Client: The target is bacterial very short patch repair endonuclease: MTFSRTSAIMRANRAKDTGPEIALRRALHARGLRFRLNVRNLPGSPDLVFPRHHCVIFVHGCYWHHHKGCKRATIPETNRSFWISKFEANRVRDERTISDLRFIGWRVGVVWECSLKSDIVDDVALFIRSGAKPTREWPAKKLITYSTVRDDRDEI

The starting minibinder is: MYYEDIKRRADDMIRLFKEGKATKKEALAFARSLLDEIVDIADETGDDELFQAMFGLFLELRKAIN

Predicted structure:
Amino acid sequence: MTFSRTSAIMRANRAKDTGPEIALRRALHARGLRFRLNVRNLPGSPDLVFPRHHCVIFVHGCYWHHHKGCKRATIPETNRSFWISKFEANRVRDERTISDLRFIGWRVGVVWECSLKSDIVDDVALFIRSGAKPTREWPAKKLITYSTVRDDRDEI
Amino acid sequence: MYYEDIKRRADDMIRLFKEGKATKKEALAFARSLLDEIVDIADETGDDELFQAMFGLFLELRKAIN
Repeated sequence: MTFSRTSAIMRANRAKDTGPEIALRRALHARGLRFRLNVRNLPGSPDLVFPRHHCVIFVHGCYWHHHKGCKRATIPETNRSFWISKFEANRVRDERTISDLRFIGWRVGVVWECSLKSDIVDDVALFIRSGAKPTREWPAKKLITYSTVRDDRDEI
Repeated sequence: MYYEDIKRRADDMIRLFKEGKATKKEALAFARSLLDEIVDIADETGDDELFQAMFGLFLELRKAIN
């Protein structure tokens, strides 16, 4: 009984060492991109850190980070208000983390786990190498253009 | 030896910036160069704990500049 419960808890707590994250790491490594894991004291503890490119990549589980508009971002029925509050807090923290990293000069990529079934690795590698964009997300957000108050992102 | 050299250089830049003897632009350029050196040292030595310690010095420098 006790071992069975402990195993379930440990499996539930494996979010940062998921198959999607490992697959992305291997594919980027195969393309010659060197990264570091577990870099201490960097805001948000990014999953992959590329110091030479001043770039970090987060691999977000769609459920845990509540990927807006994603089929995987469900809300449990039991204790629903708790989960709504928790997911909202997670989203706010994720936004703050990106802002903090940008403030200290890091470019930030976010790879949602749902995007890993698509062939995105070359596009991610290009983002890391090019230095042209301050942030990038996979899949891409819907572009809400033409309400363009400011459209000069290469100032950064 | 590597750590102490990186520490001295980071501390020197922090002092110069606080004394108004280096501009923010100059301090930021120095910080980017320092990080490149830290990565070179880490690549050459293969010593992850040394990398973590030197990277901490880089982060303190960036904090002081901002």

Consultant: All structures and binding effects here are computed, not measured.

Client: Is the binder mutant R32→V with E49→I predicted to improve on the starting template?

Consultant: No, it is a large step backward. In the template, R32 on helix 2 rests against target H54, and E49 on helix 3 forms a salt bridge with target R40. The mutant has no reliable placement, and either swap could be responsible.

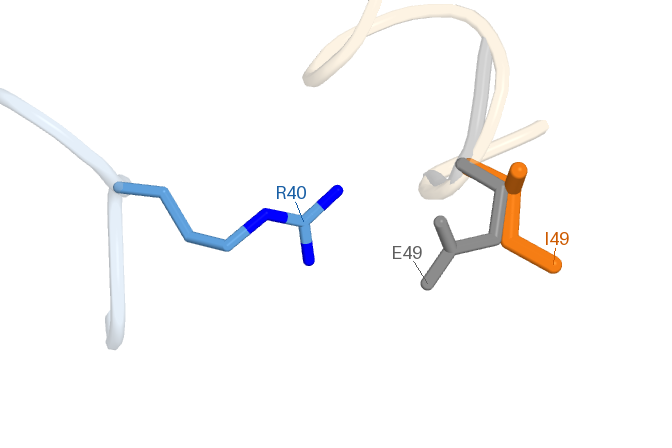
E49→I overlaid on the template pose near target R40, with the old side chain gray, the new orange and target residues blue. These views use one predicted model apiece and draw its polar contacts as dashes; the discussion ignores those that don't recur across predictions.

Client: Is F51→I neutral for binding?

Consultant: No, it is predicted to be very detrimental. F51 on helix 3 nestles against target R36, V39 and P51. Isoleucine is also hydrophobic, yet no convincing complex emerges, suggesting that the ring's size and shape matter.

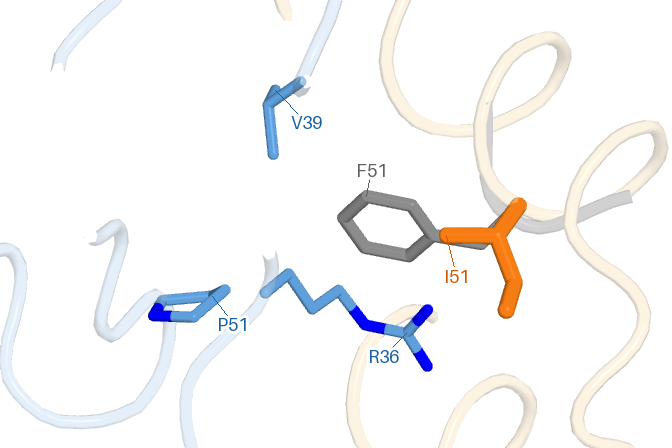
F51→I overlaid on the template pose, with target R36, V39 and P51.

Client: Does R32→N with F55→W outperform the template?

Consultant: No, it is expected to underperform badly. F55 on helix 3 occupies a hydrophobic patch of target V39, L42 and W106. Tryptophan may be too bulky there, but R32 changes too, and the mutant's pose is uncertain.

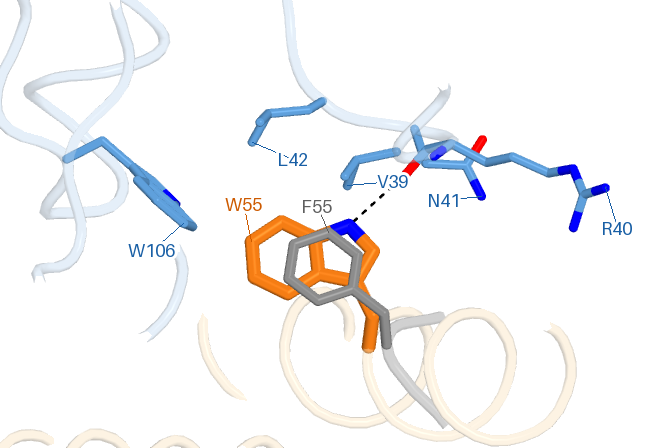
F55→W with target V39, L42 and W106.

Client: Would L35→M with D43→F bind better or worse?

Consultant: Far worse, by prediction. On helix 2, L35 touches target H54 and W106, while D43 pairs with target R34 and R52. Phenylalanine cannot form those salt bridges, though without a dependable pose the cause stays open.

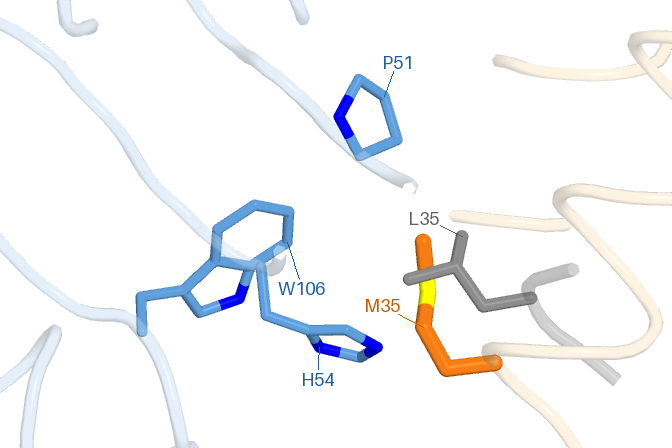
L35→M with target P51, H54 and W106.

Client: Is D40→F with F58→I a predicted improvement?

Consultant: No, a major setback. D40 on helix 2 pairs with target R52, while F58 on helix 3 only grazes target W106. Losing the charge pair is a plausible cause, but the mutant cannot be placed with confidence.

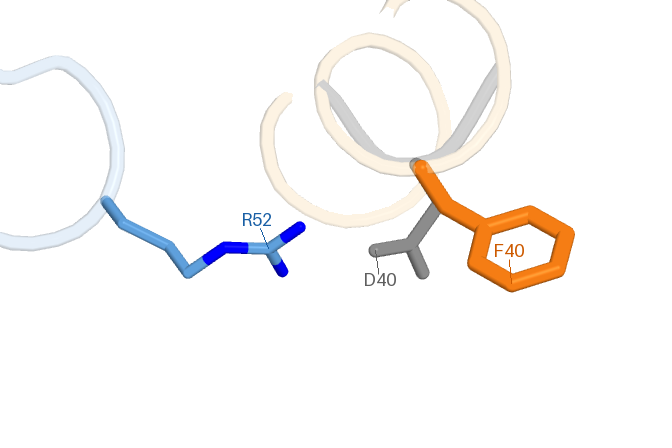
D40→F overlaid on the template pose, with target R52.

Client: Is K63→Y with N66→S a neutral change?

Consultant: No, it is predicted to be beneficial, and becomes the template. K63 on helix 3 has no lasting contact, whereas tyrosine lies against target I104. At the binder's tail, S66 keeps the contact with target F103 and adds a hydrogen bond to its backbone. Either gain could outweigh binder L35 losing touch with target H54.

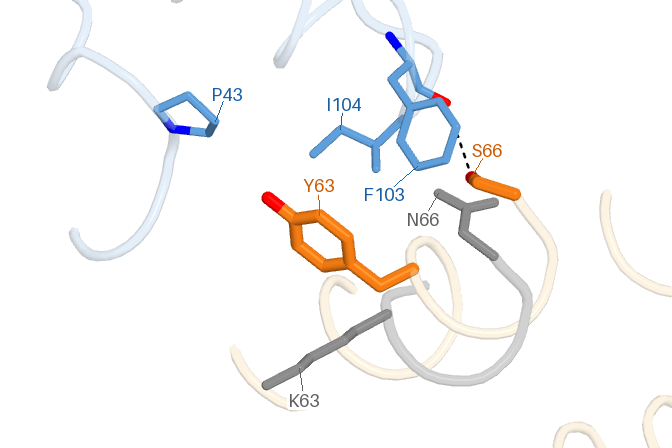
K63→Y and N66→S with target P43, F103 and I104.

Client: Does R32→E outperform this template?

Consultant: No, its modelled binding is far weaker. Here R32 leans on target R52 and hydrogen-bonds to the backbone of target P51 and R52. Glutamate cannot donate those bonds and finds no stable contact; the nearby target arginine may also repel it.

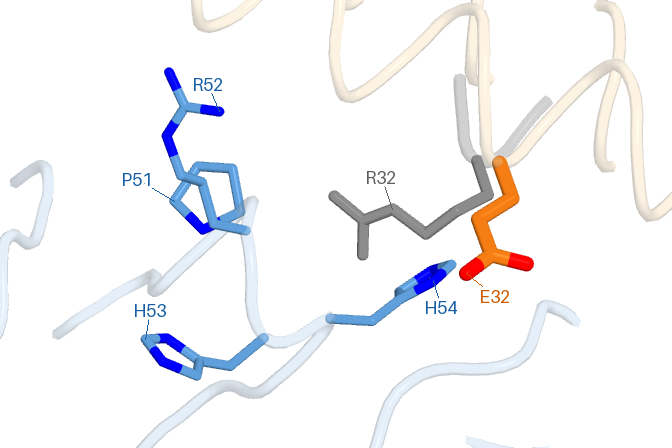
R32→E with target P51, R52, H53 and H54.

Client: Would F58→W with R62→G bind better or worse?

Consultant: Worse, as computed. W58 makes fuller contact with target H54 and W106, but G62 on helix 3 gives up arginine's packing and backbone hydrogen bond with target I104. That loss, or glycine's tendency to loosen helices, may outweigh the larger ring's contacts.

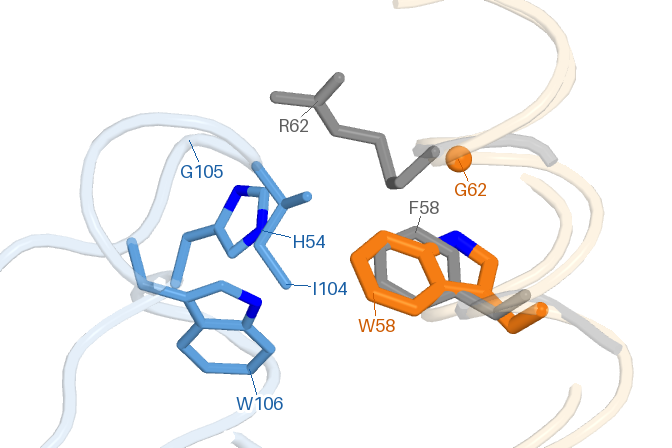
F58→W and R62→G with target H54, I104 and W106.

Client: Is L28→V predicted to be an improvement?

Consultant: Yes, and it joins the template. Neither side chain at this helix 2 position stays in contact with the target, but binder L35 and F58 both gain packing against target W106. The benefit is probably indirect, perhaps from how the helices settle together.

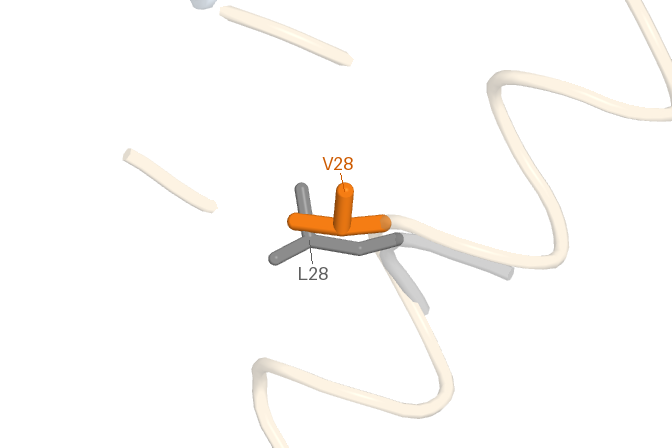
L28→V, with no target residue close enough to draw.

Client: Is R62→M neutral?

Consultant: Yes, predicted binding is about the same, so the template keeps R62. Methionine loses the hydrogen bond to the backbone of target I104 but still presses against that residue, suggesting that a long nonpolar chain can suffice.

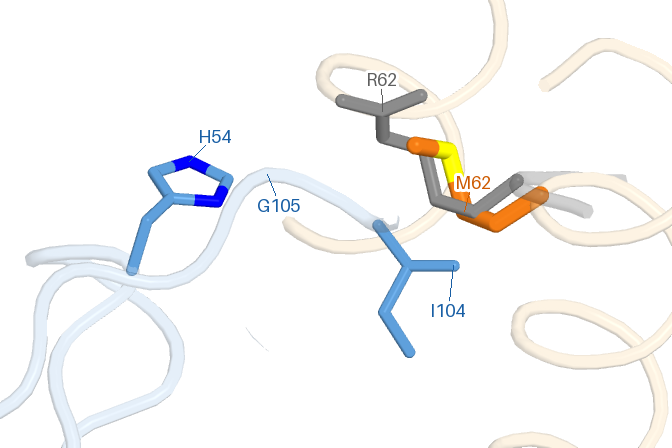
R62→M with target H54, I104 and G105.

Client: Does R62→K outperform the template?

Consultant: No, it falls far behind in the predictions. Lysine also touches target I104 without the hydrogen bond, so that loss alone cannot explain it. Here binder L35 and F58 additionally lose their packing on target W106, which may be the real cost.

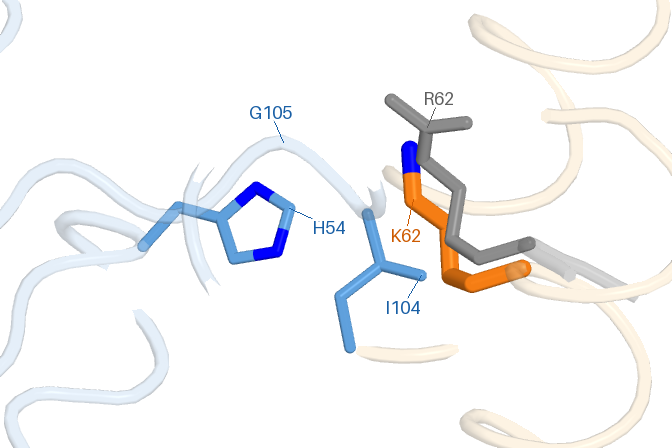
R62→K with target H54, I104 and G105.

Client: Would K25→E with Q52→N bind better or worse?

Consultant: The prediction is worse. Position 25 on helix 2 has no persistent target contact either way. On helix 3, N52 retains glutamine's hydrogen bonds to the backbone of target N38 and R40, and its packing against R40. The contacts do not explain the drop.

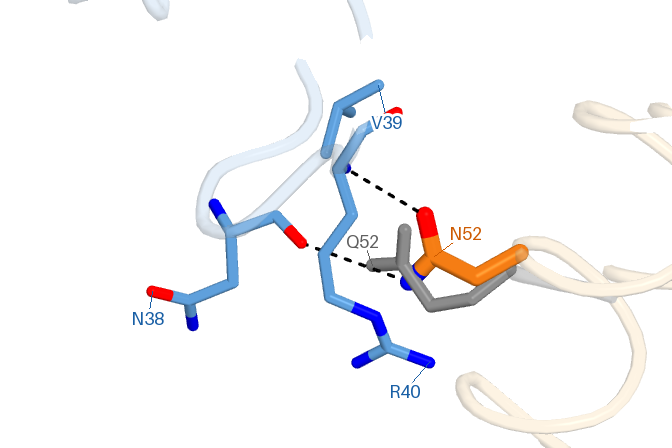
Q52→N with target N38, V39 and R40.

Client: Is A42→V with R62→K expected to improve binding?

Consultant: No, it is a large step backward. Position 42 on helix 2 only brushes target R36 with either side chain. Binder F51 gains contact with target P51, but L35 and F58 again lose their hold on target W106, as with R62→K alone.

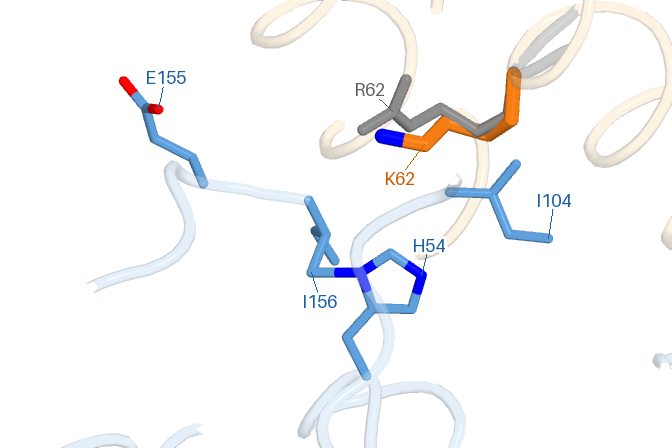
R62→K with target H54, I104, E155 and I156, the old binder overlaid on the new pose.

Client: Is D48→E with Y63→K neutral?

Consultant: No, it is computed to be detrimental. E48 on helix 3 preserves the salt bridge to target R36, but K63 scarcely reaches target I104, and binder F51 loses contact with target V39. Lost packing seems the likelier cause, though the swaps are not separated.

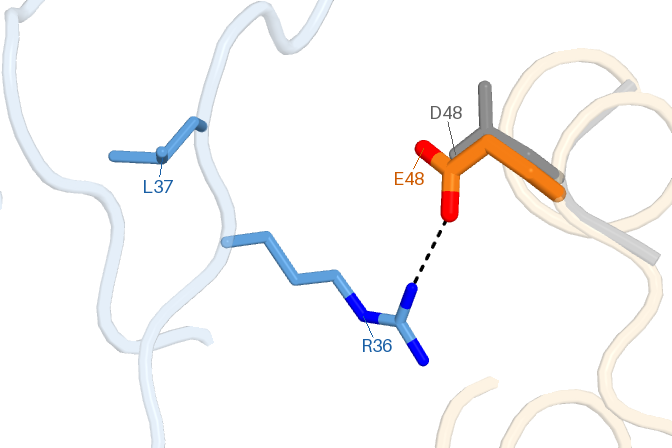
D48→E with target R36 and L37.

Client: Does R32→E outperform the template now that it carries V28?

Consultant: No, predicted binding is again far weaker. This time both arginine and glutamate rest against target H54, so the contacts offer no explanation. The repeated result suggests that negative charge suits this position poorly.

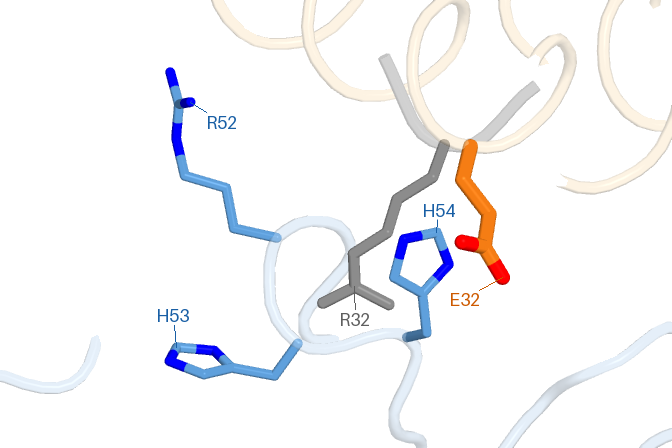
R32→E with target R52, H53 and H54.

Client: Would D40→H with D48→N bind better or worse?

Consultant: Much worse, by prediction. The swaps remove the acids that pair with target R52 and R36, respectively, and no trustworthy pose remains. Those salt bridges may help orient the two helices, though their separate worth is unknown.

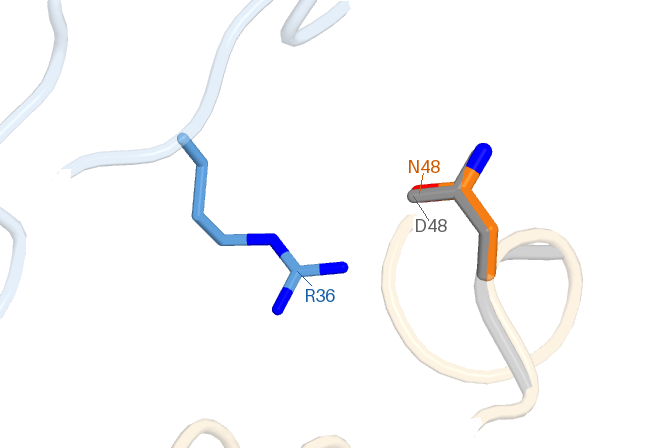
D48→N overlaid on the template pose, with target R36.

Client: Is F58→E with R62→H a predicted improvement?

Consultant: No, a severe setback. E58 loses the ring's contact with target W106, while H62 still touches target I104 but lacks the hydrogen bond. A carboxylate is probably a poor partner for that aromatic surface, although histidine may contribute.

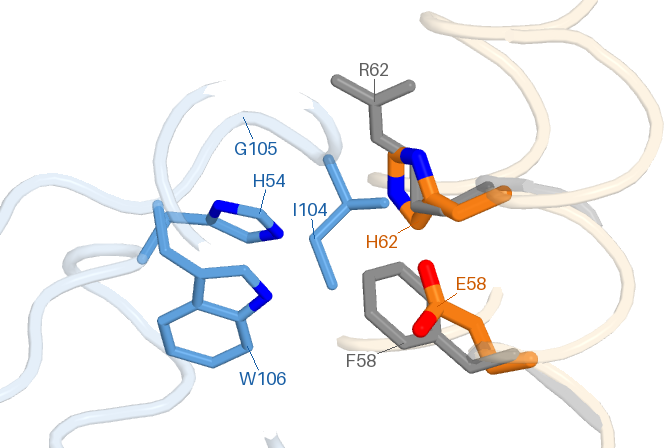
F58→E and R62→H with target H54, I104 and W106.

Client: Is R32→M with F51→Y neutral?

Consultant: No, it is modelled as highly detrimental. In the template, R32 meets target H54, and F51 meets target R36 and V39. Tyrosine's hydroxyl may fit poorly, or methionine may not replace arginine; the pose is too uncertain to tell.

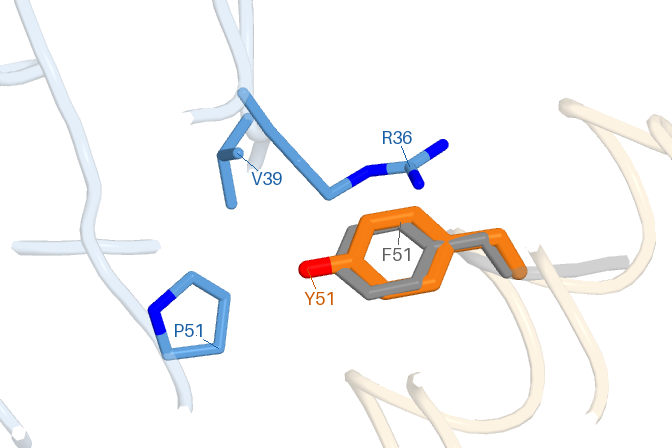
F51→Y overlaid on the template pose, with target R36, V39 and P51.

Client: Does R32→W with D48→E outperform the template?

Consultant: Yes, it is predicted to bind better, and both swaps are kept. W32 holds on to target H54 and spreads onto G105 and W106, while E48 maintains the salt bridge with target R36. The broad ring is a plausible source of the gain, but neither swap appears alone.

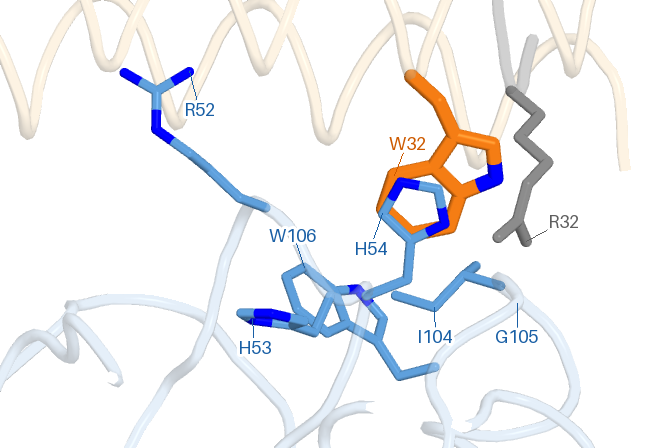
R32→W with target H54, G105 and W106.

Client: Which design comes out best overall?

Consultant: The one carrying L28→V, R32→W, D48→E, K63→Y and N66→S. It has a confidently modelled interface and is predicted to bind far better than the start: MYYEDIKRRADDMIRLFKEGKATKKEAVAFAWSLLDEIVDIADETGDEELFQAMFGLFLELRYAIS

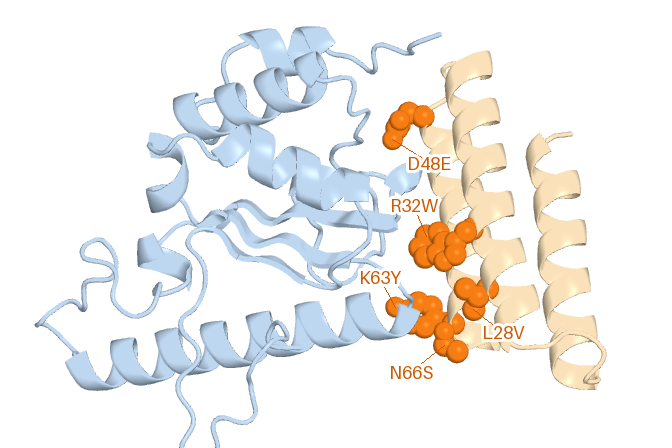
The whole final complex, with the target pale blue, the binder pale orange and side chains that differ from the start as orange spheres.

Client: What does this target want from a binder?

Consultant: The predictions favor a hydrophobic center bordered by acids. Binder W32, L35, F55 and F58 gather around target W106, binder V39 covers target P51 and R52, and binder F51 meets target R36 and V39. Binder D40 and D43 pair with target R52, E48 with target R36, and E49 with target R40, while binder Q52 hydrogen-bonds to the target backbone.

Near the binder's tail, they favor arginine or methionine at 62 and tyrosine at 63 against target I104, with S66 beside target F103. Valine at 28 appears to help without direct contact.

They disfavor glutamate at 32, isoleucine at 51 and lysine at 62, each very costly on its own. Paired swaps also suggest, less certainly, that it is best to avoid removing the interface acids, enlarging F55 or putting a charge at 58.